The target is a GntR family transcriptional regulator from Lachnoclostridium.

Target sequence: MGFRSDMPIYLQISMQLKEKILNGEYNNDDKLPSVRELSVIYEVTALTIQRALAQLELEGVIYSKKGVGSFVKPGCHLHLEQQMVIEKTKEYVNNMKNLGLRDNDIFELIKGVIKNE

Starting minibinder sequence: SFAEYIAQLEDEEERELLIAAYILYRAADYGEDFDFEFDENDPDIRRLLAAFRRGDYDEVRRLIRSPELRRFLREYVREMQ

In silico complex, binder last:
Amino acid sequence: MGFRSDMPIYLQISMQLKEKILNGEYNNDDKLPSVRELSVIYEVTALTIQRALAQLELEGVIYSKKGVGSFVKPGCHLHLEQQMVIEKTKEYVNNMKNLGLRDNDIFELIKGVIKNE
Amino acid sequence: SFAEYIAQLEDEEERELLIAAYILYRAADYGEDFDFEFDENDPDIRRLLAAFRRGDYDEVRRLIRSPELRRFLREYVREMQ
């Protein structure tokens, strides 16, 4: 599994699950795969999956039913879109800074990319 | 709610320890079958679970200051990364 080393794995899994919710793979009140199923899919321990699911629950993205599993919480999509845009922007900015770019360099690069659309 | 309680905390390490304790509580109370070991007869574990069931997060916070419980939860936090 291709995880980045500069971010906790559980955060990366939580972000990927948010993307699946946002792109419609999981809809309101849909059941997510179990902890065991997710641990196989992502090739990580159950503890890492549980931390990822706890993250989503604490952020209001999912809810749990005792003895059943985790479900997509209705009404999260707009908030989730805004959050994911911020998170992806932070990721991009960090990557550019690691390559040595300063703030103004990043601004000019983005302007150039948008202009060539 | 637990989410609201931990959101107000400024200490990131303490927040992570509380989240680890919450996950332990969910495993114990929700009956999810996954491989991690804790002594259900440990008095500190029993008190921790009871505090979560009551929603007494101040008590949970106090309990995790115990050196033994804190050391256990720190290892748990590390494995979750």

All structures and changes in binding described here are computed predictions, not measurements.

## Step 1: Positions 2, 23 and 79

Predicted binding after F2W, I23L and E79P is far weaker than for the starting design, our first reference. There, the binder's Phe2 rests on target Leu58, its Ile23 on target Gln50, Arg51 and Ala54, and its Glu79 on target Leu47. The variant cannot be placed reliably on the target. Proline may distort the end of helix 5, but its effect cannot be separated from the others. We keep the reference.

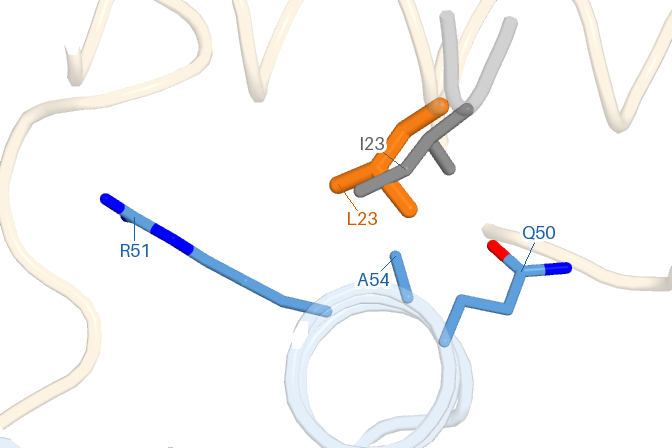
I23L beside target Gln50, Arg51 and Ala54, with the old side chain gray, the new one orange and target residues blue. Dashes in these pictures mark polar contacts in a single prediction; some don't hold up in repeat predictions, and the text doesn't count them.

## Step 2: Positions 16, 80 and 81

If E16Q, M80L and Q81L are introduced, binding is expected to weaken greatly. Neutral glutamine cannot keep the salt bridge from binder Glu16 to target Arg51. The binder's terminal residue also loses its backbone hydrogen bond with target Ile9, while its Leu80 still covers target Leu47 and Arg51. The lost polar links are plausible causes, although packing along helix 2 shifts too. The mutations are dropped.

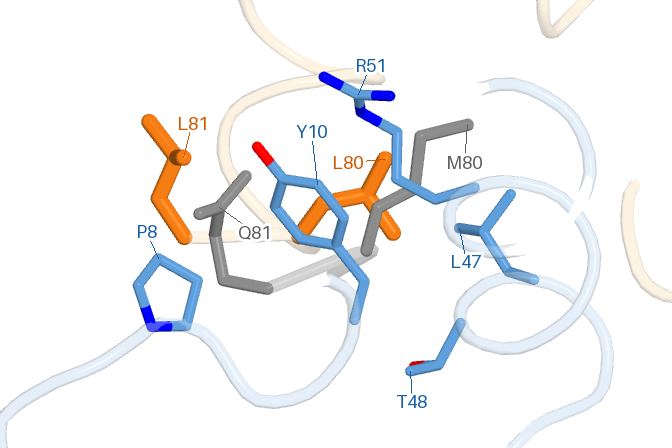
M80L and Q81L near target Pro8, Tyr10, Leu47 and Arg51.

## Step 3: Positions 26 and 29

Helix 2 receives R26M and D29P. The computed outcome is essentially no change. Binder Arg26 gives up a salt bridge with target Glu57 and a hydrogen bond to target Ser64, and methionine instead lies against the target's Ser64 and Lys66. Binder Pro29 touches that lysine, while binder Tyr25 takes over the backbone hydrogen bond to it. These contacts, with a new salt bridge from binder Asp33 to target Arg36, may offset the losses. The reference stays.

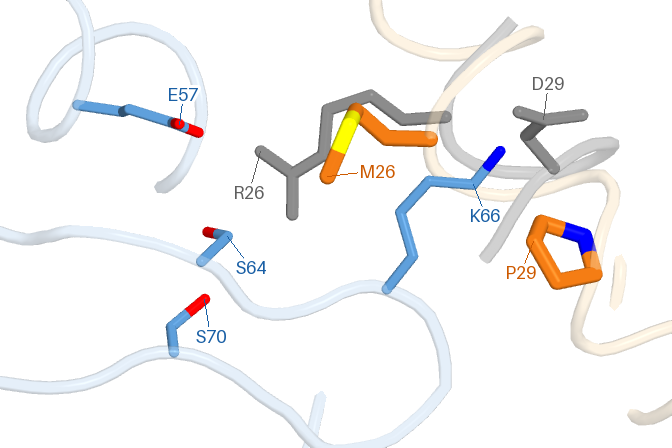
R26M and D29P with target Glu57, Ser64, Lys66 and Ser70.

## Step 4: Positions 3, 22 and 76

Modeling suggests that, upon A3Y, Y22Q and Y76F, the binder roughly retains its affinity. Its Tyr3 reaches beyond target Leu58 to Ala54 and Glu57, but its Gln22 loses tyrosine's hydrogen bond to that glutamate, and some neighboring packing disappears. Gains and losses may cancel. Binder Phe76 still meets target Leu47, so that contact needs no hydroxyl. Nothing is carried forward.

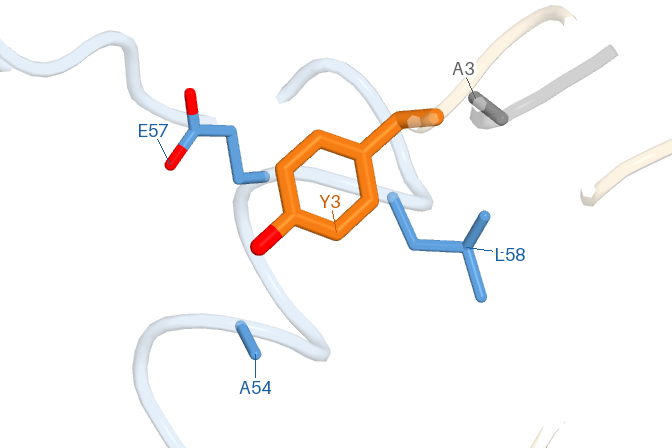
A3Y beside target Ala54, Glu57 and Leu58.

## Step 5: Positions 30 and 32

The Y30V and E32Q variant may well bind less tightly than the reference, according to the prediction. The ring of binder Tyr30 spans target Ser64, Lys65 and Lys66, whereas the short valine only grazes target Lys66 and Gly67. Binder position 32 makes marginal contact either way, so losing the broad aromatic surface is the likelier explanation. We discard both mutations.

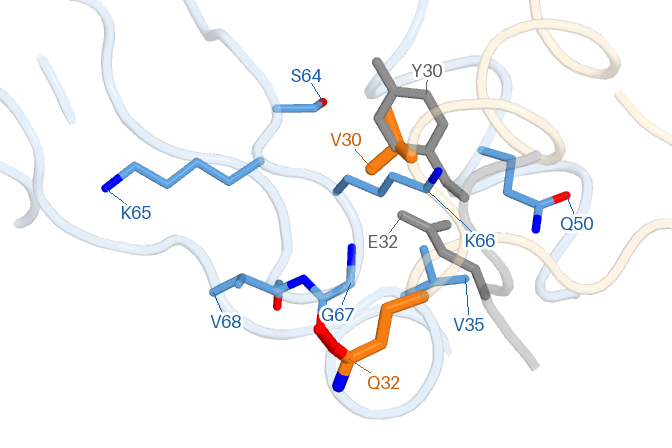
Y30V and E32Q near target Val35, Gln50 and the stretch from Ser64 to Val68.

## Step 6: Positions 79 and 80

Binding after E79Y and M80K is predicted to be much weaker. In the reference, both helix 5 residues lean on target Leu47, and the methionine also meets target Arg51. Lysine would bring a positive charge beside a hydrophobic leucine and another positive charge. That looks unfavorable, but the variant has no dependable bound structure in which to check it. The reference stands.

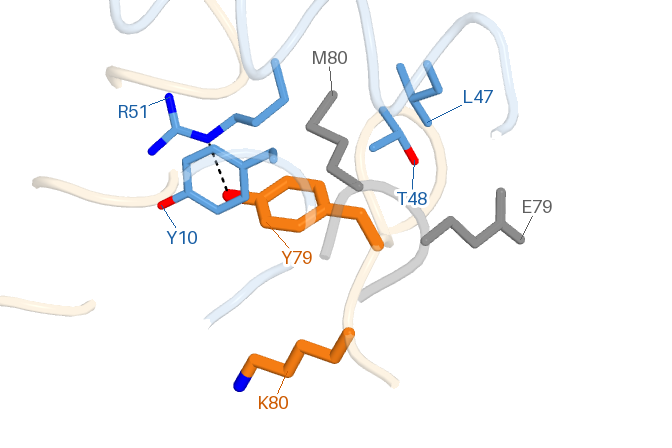
E79Y and M80K with target Tyr10, Leu47, Thr48 and Arg51.

## Step 7: Positions 16, 32 and 34

If E16N, E32I and F34R enter the binder, modeled binding weakens sharply. Asparagine, like glutamine earlier, loses the salt bridge to target Arg51. In the binder's loop, Arg34 fails to replace phenylalanine's packing against target Gln50, and Ile32 only brushes the surface. Suspicion again falls on position 16, though the lost ring could matter too. None of these is kept.

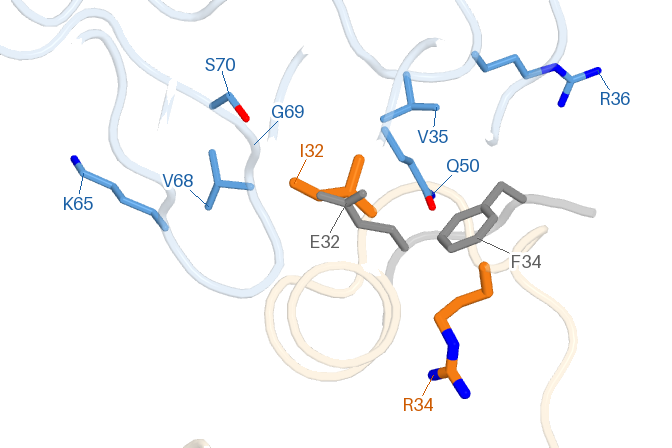
E32I and F34R near target Val35, Arg36, Gln50 and Lys65.

## Step 8: Positions 3, 30 and 67

The binder receives A3I, Y30W and P67E. The predicted outcome is an improvement. Its Ile3 contacts target Glu57 as well as Leu58, although its Phe2 leaves that leucine. Binder Trp30 covers the same target stretch as tyrosine, Ser64 to Lys66, with a larger ring system. Binder position 67 has no lasting target contact before or after. Fuller packing at positions 3 and 30 is a reasonable explanation, but no mutation is tested alone. All three pass into the new reference.

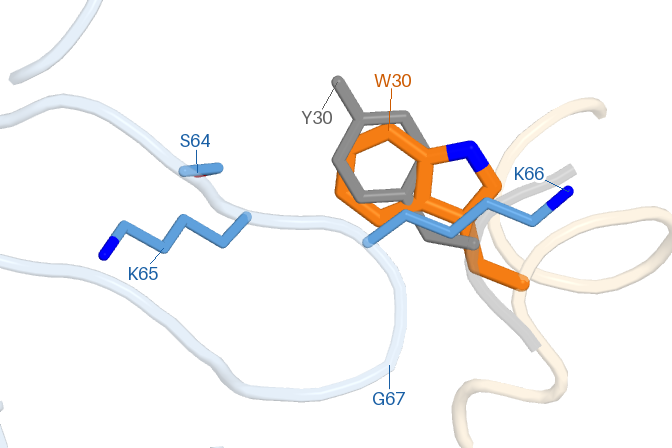
Y30W beside target Ser64, Lys65, Lys66 and Gly67.

## Step 9: Positions 23, 29 and 79

Modeling suggests that, upon I23V, D29F and E79R, the binder loses much of its affinity. In the current reference, binder Asp29 forms a salt bridge with target Lys66, which phenylalanine cannot reproduce. Binder Val23 keeps isoleucine's partners, target Gln50 and Arg51, and binder Arg79 settles against target Leu47. The lost charge pair, and added positive charge facing a target surface with several basic residues, may explain the decline. The reference is unchanged.

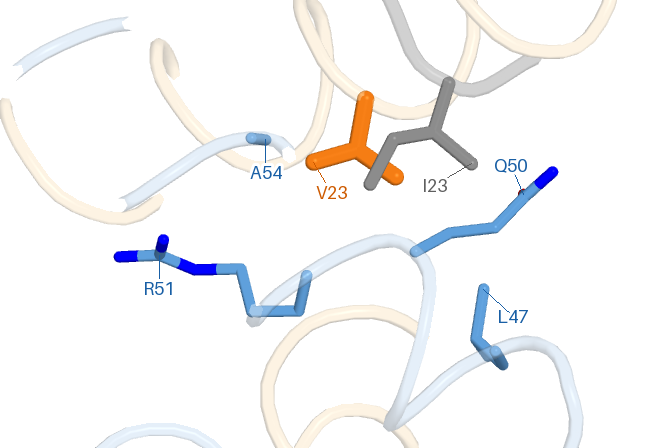
I23V with target Leu47, Gln50, Arg51 and Ala54.

## Step 10: Positions 16 and 22

The E16L and Y22R variant is predicted to bind far less tightly than the reference. The mutations remove the binder glutamate that pairs with target Arg51 and the tyrosine that hydrogen bonds to target Glu57. Arginine could in principle pair with Glu57, but no trustworthy binding arrangement emerges, so the new contacts are unknown. We keep neither mutation.

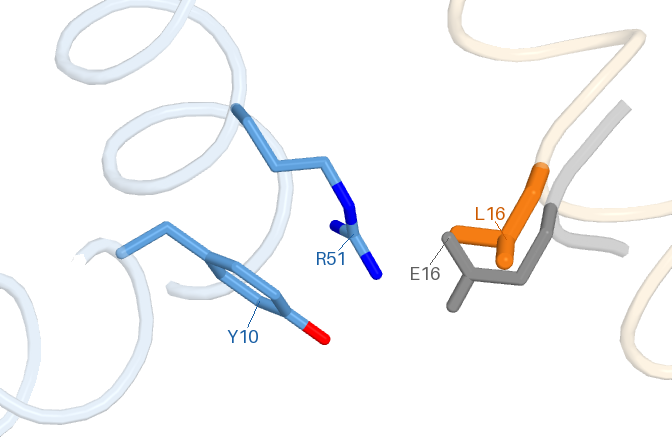
E16L near target Tyr10 and Arg51.

## Step 11: Positions 6 and 35

Computed binding after I6S and D35W is weaker. Small, polar serine scarcely reaches target Leu58, where binder Ile6 supplies hydrophobic contact. In the binder's loop, tryptophan still touches target Leu47 but loses the hydrogen bond that Asp35 accepts from the backbone of target Ala46. Either loss could account for the result, and the reference stays.

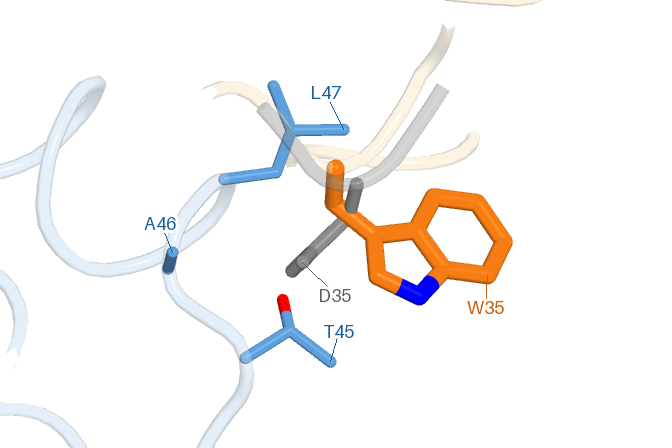
D35W beside target Thr45, Ala46 and Leu47.

## Step 12: Positions 3, 16 and 32

If I3Y, E16M and E32Q are introduced, binding is expected to fall steeply. Binder Met16 only skims target Arg51, and hydrogen bonds vanish from binder position 32 to target Gln50 and from binder Tyr22 to target Glu57. Binder Tyr3 packs as it does in step 4, where predicted binding holds. Replacement of Glu16, shared with steps 2, 7 and 10, is therefore the stronger suspect. The variant is set aside.

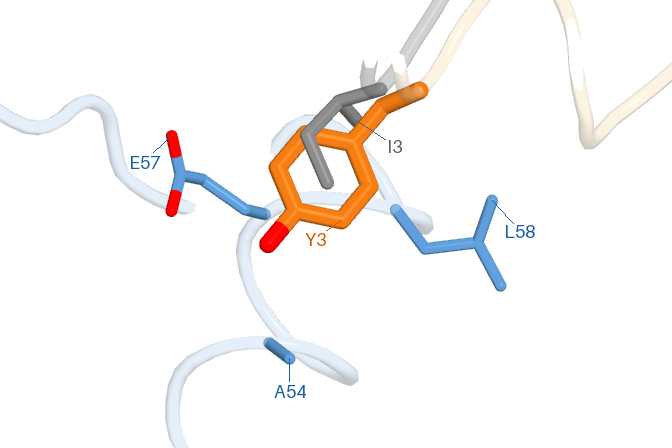
I3Y with target Ala54, Glu57 and Leu58.

## Step 13: Positions 6 and 35 again

The binder receives I6T and D35E. The modeled outcome is a decline. Its Thr6 still meets target Leu58, while its Glu35 preserves the hydrogen bond to target Ala46 and adds contact with target Thr45. The contacts do not explain this result. Threonine's lower hydrophobicity or glutamate's extra flexibility might contribute. We retain the reference.

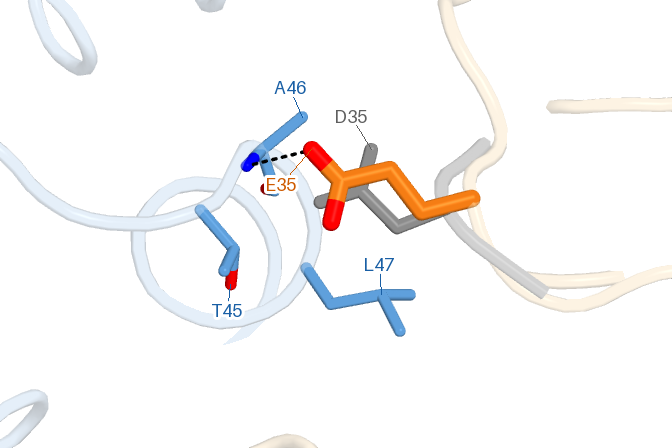
D35E beside target Thr45, Ala46 and Leu47.

## Step 14: Positions 79 and 80 again

Modeling suggests that, upon E79D and M80Q, the binder loses affinity. Its Asp79 gives up an already faint contact, and its Gln80 keeps target Leu47 but not Arg51. Binder Ile23 also leaves that arginine, and the backbone bond between binder Gln81 and target Ile9 disappears. Methionine's nonpolar chain may help seat this whole end of the binder. Neither mutation is kept.

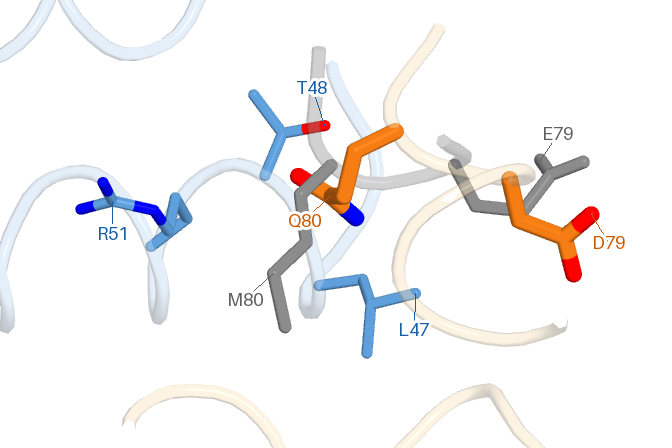
M80Q and E79D near target Leu47, Thr48 and Arg51.

## Step 15: Positions 6, 22 and 81

The I6R, Y22R and Q81E variant may well bind far less tightly, the prediction suggests. Charges replace binder residues that pack against target Leu58, hydrogen bond to target Glu57 and pair with the backbone of target Ile9, respectively. Arginine seems a poor partner for leucine, but the variant's placement is too uncertain to identify a cause. The reference stands.

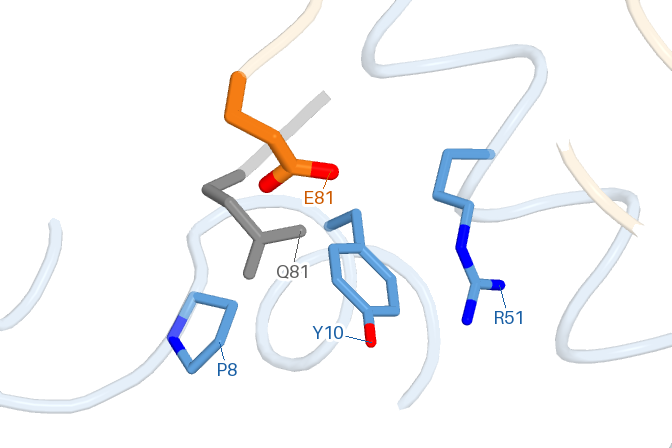
Q81E near target Pro8, Tyr10 and Arg51, with the variant laid onto the reference's pose.

## Step 16: Positions 33 and 76

Predicted binding after D33P and Y76M is stronger. Binder Pro33 preserves the backbone hydrogen bond to target Gln50 and adds packing against target Val35 and Arg36. Proline also restricts backbone motion, which may hold the loop in a shape suited to binding. Binder Met76 touches target Leu47 less than tyrosine does, so the loop is the likelier source of the gain, though this is unproven. Both mutations join the reference.

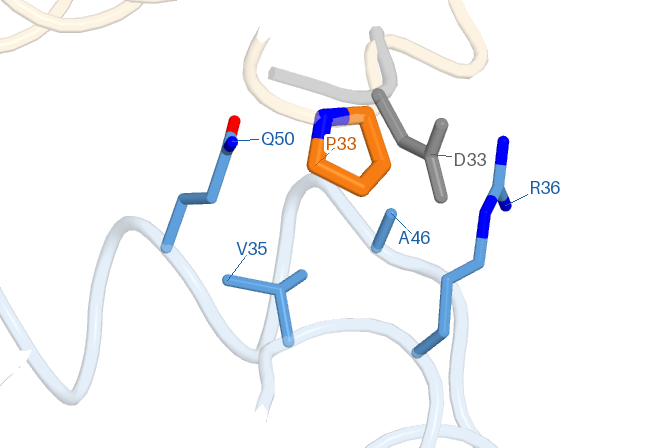
D33P with target Val35, Arg36, Ala46 and Gln50.

## Step 17: Positions 9 and 21

If L9I and A21L are introduced, binding is expected to stay about the same. Neither binder position holds a persistent target contact, before or after. Elsewhere, binder Tyr22 gains packing against target Glu57 and binder Asp29 a backbone hydrogen bond to target Lys66, without evident benefit. We keep the reference.

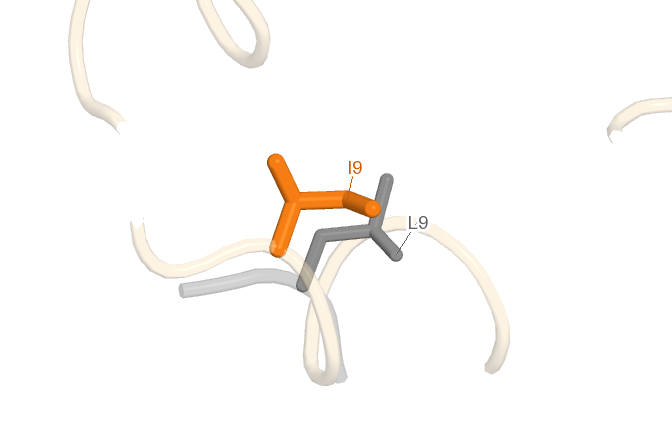
L9I, with no target residue close enough to be drawn.

## Step 18: Positions 47, 68 and 79

The binder receives R47A, E68S and E79Q. The computed outcome is no appreciable change. Its positions 47 and 68, in helices 3 and 5, do not engage the target, and its Gln79 grazes target Leu47 and Thr48 just as glutamate does. The charge at position 79 thus appears dispensable. These mutations are not carried forward.

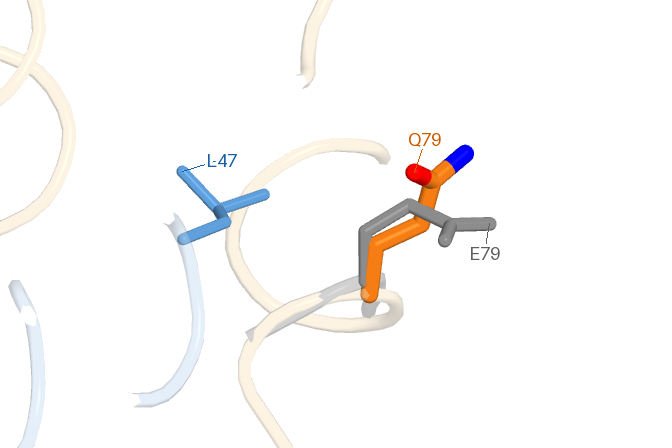
E79Q beside target Leu47.

## What the predictions favor

The best design is the reference from step 16. It carries A3I, Y30W, D33P, P67E and Y76M, has a confidently modeled interface, and is predicted to bind better than the start.

Final sequence: SFIEYIAQLEDEEERELLIAAYILYRAADWGEPFDFEFDENDPDIRRLLAAFRRGDYDEVRRLIRSEELRRFLREMVREMQ

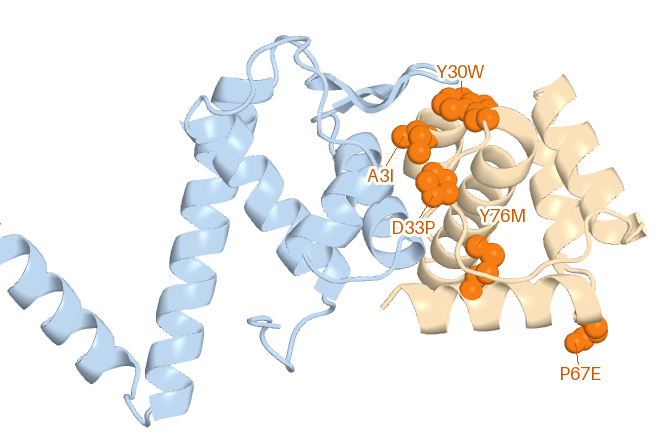
The final complex, with the target pale blue, the binder pale orange and side chains that differ from the start as orange spheres.

Along the target helix running through Leu47, Arg51 and Leu58, the predictions favor nonpolar binder side chains: isoleucines at 3, 6, 19 and 23, phenylalanines at 34 and 36, and methionine at 80. They also favor glutamate at binder position 16, opposite target Arg51. Every variant lacking it fares far worse, although each carries other mutations.

Around target Ser64 to Lys66, the favored binder has a large aromatic residue at 30 and aspartate at 29, though proline at 29 is tolerated together with methionine at 26. Its loop offers Pro33 to target Val35 and Arg36, and the short, acidic Asp35 to target Arg36 and the Ala46 backbone. Its Tyr22 and Arg26 engage target Glu57, though each can be replaced in some combination, and its Gln81 pairs with the backbone of target Ile9.

With the caution that all mutations come in groups, the predictions argue against removing the binder's charge at 16, shrinking the side chain at 30, enlarging it at 35, or placing polar or charged residues at 6 and 80.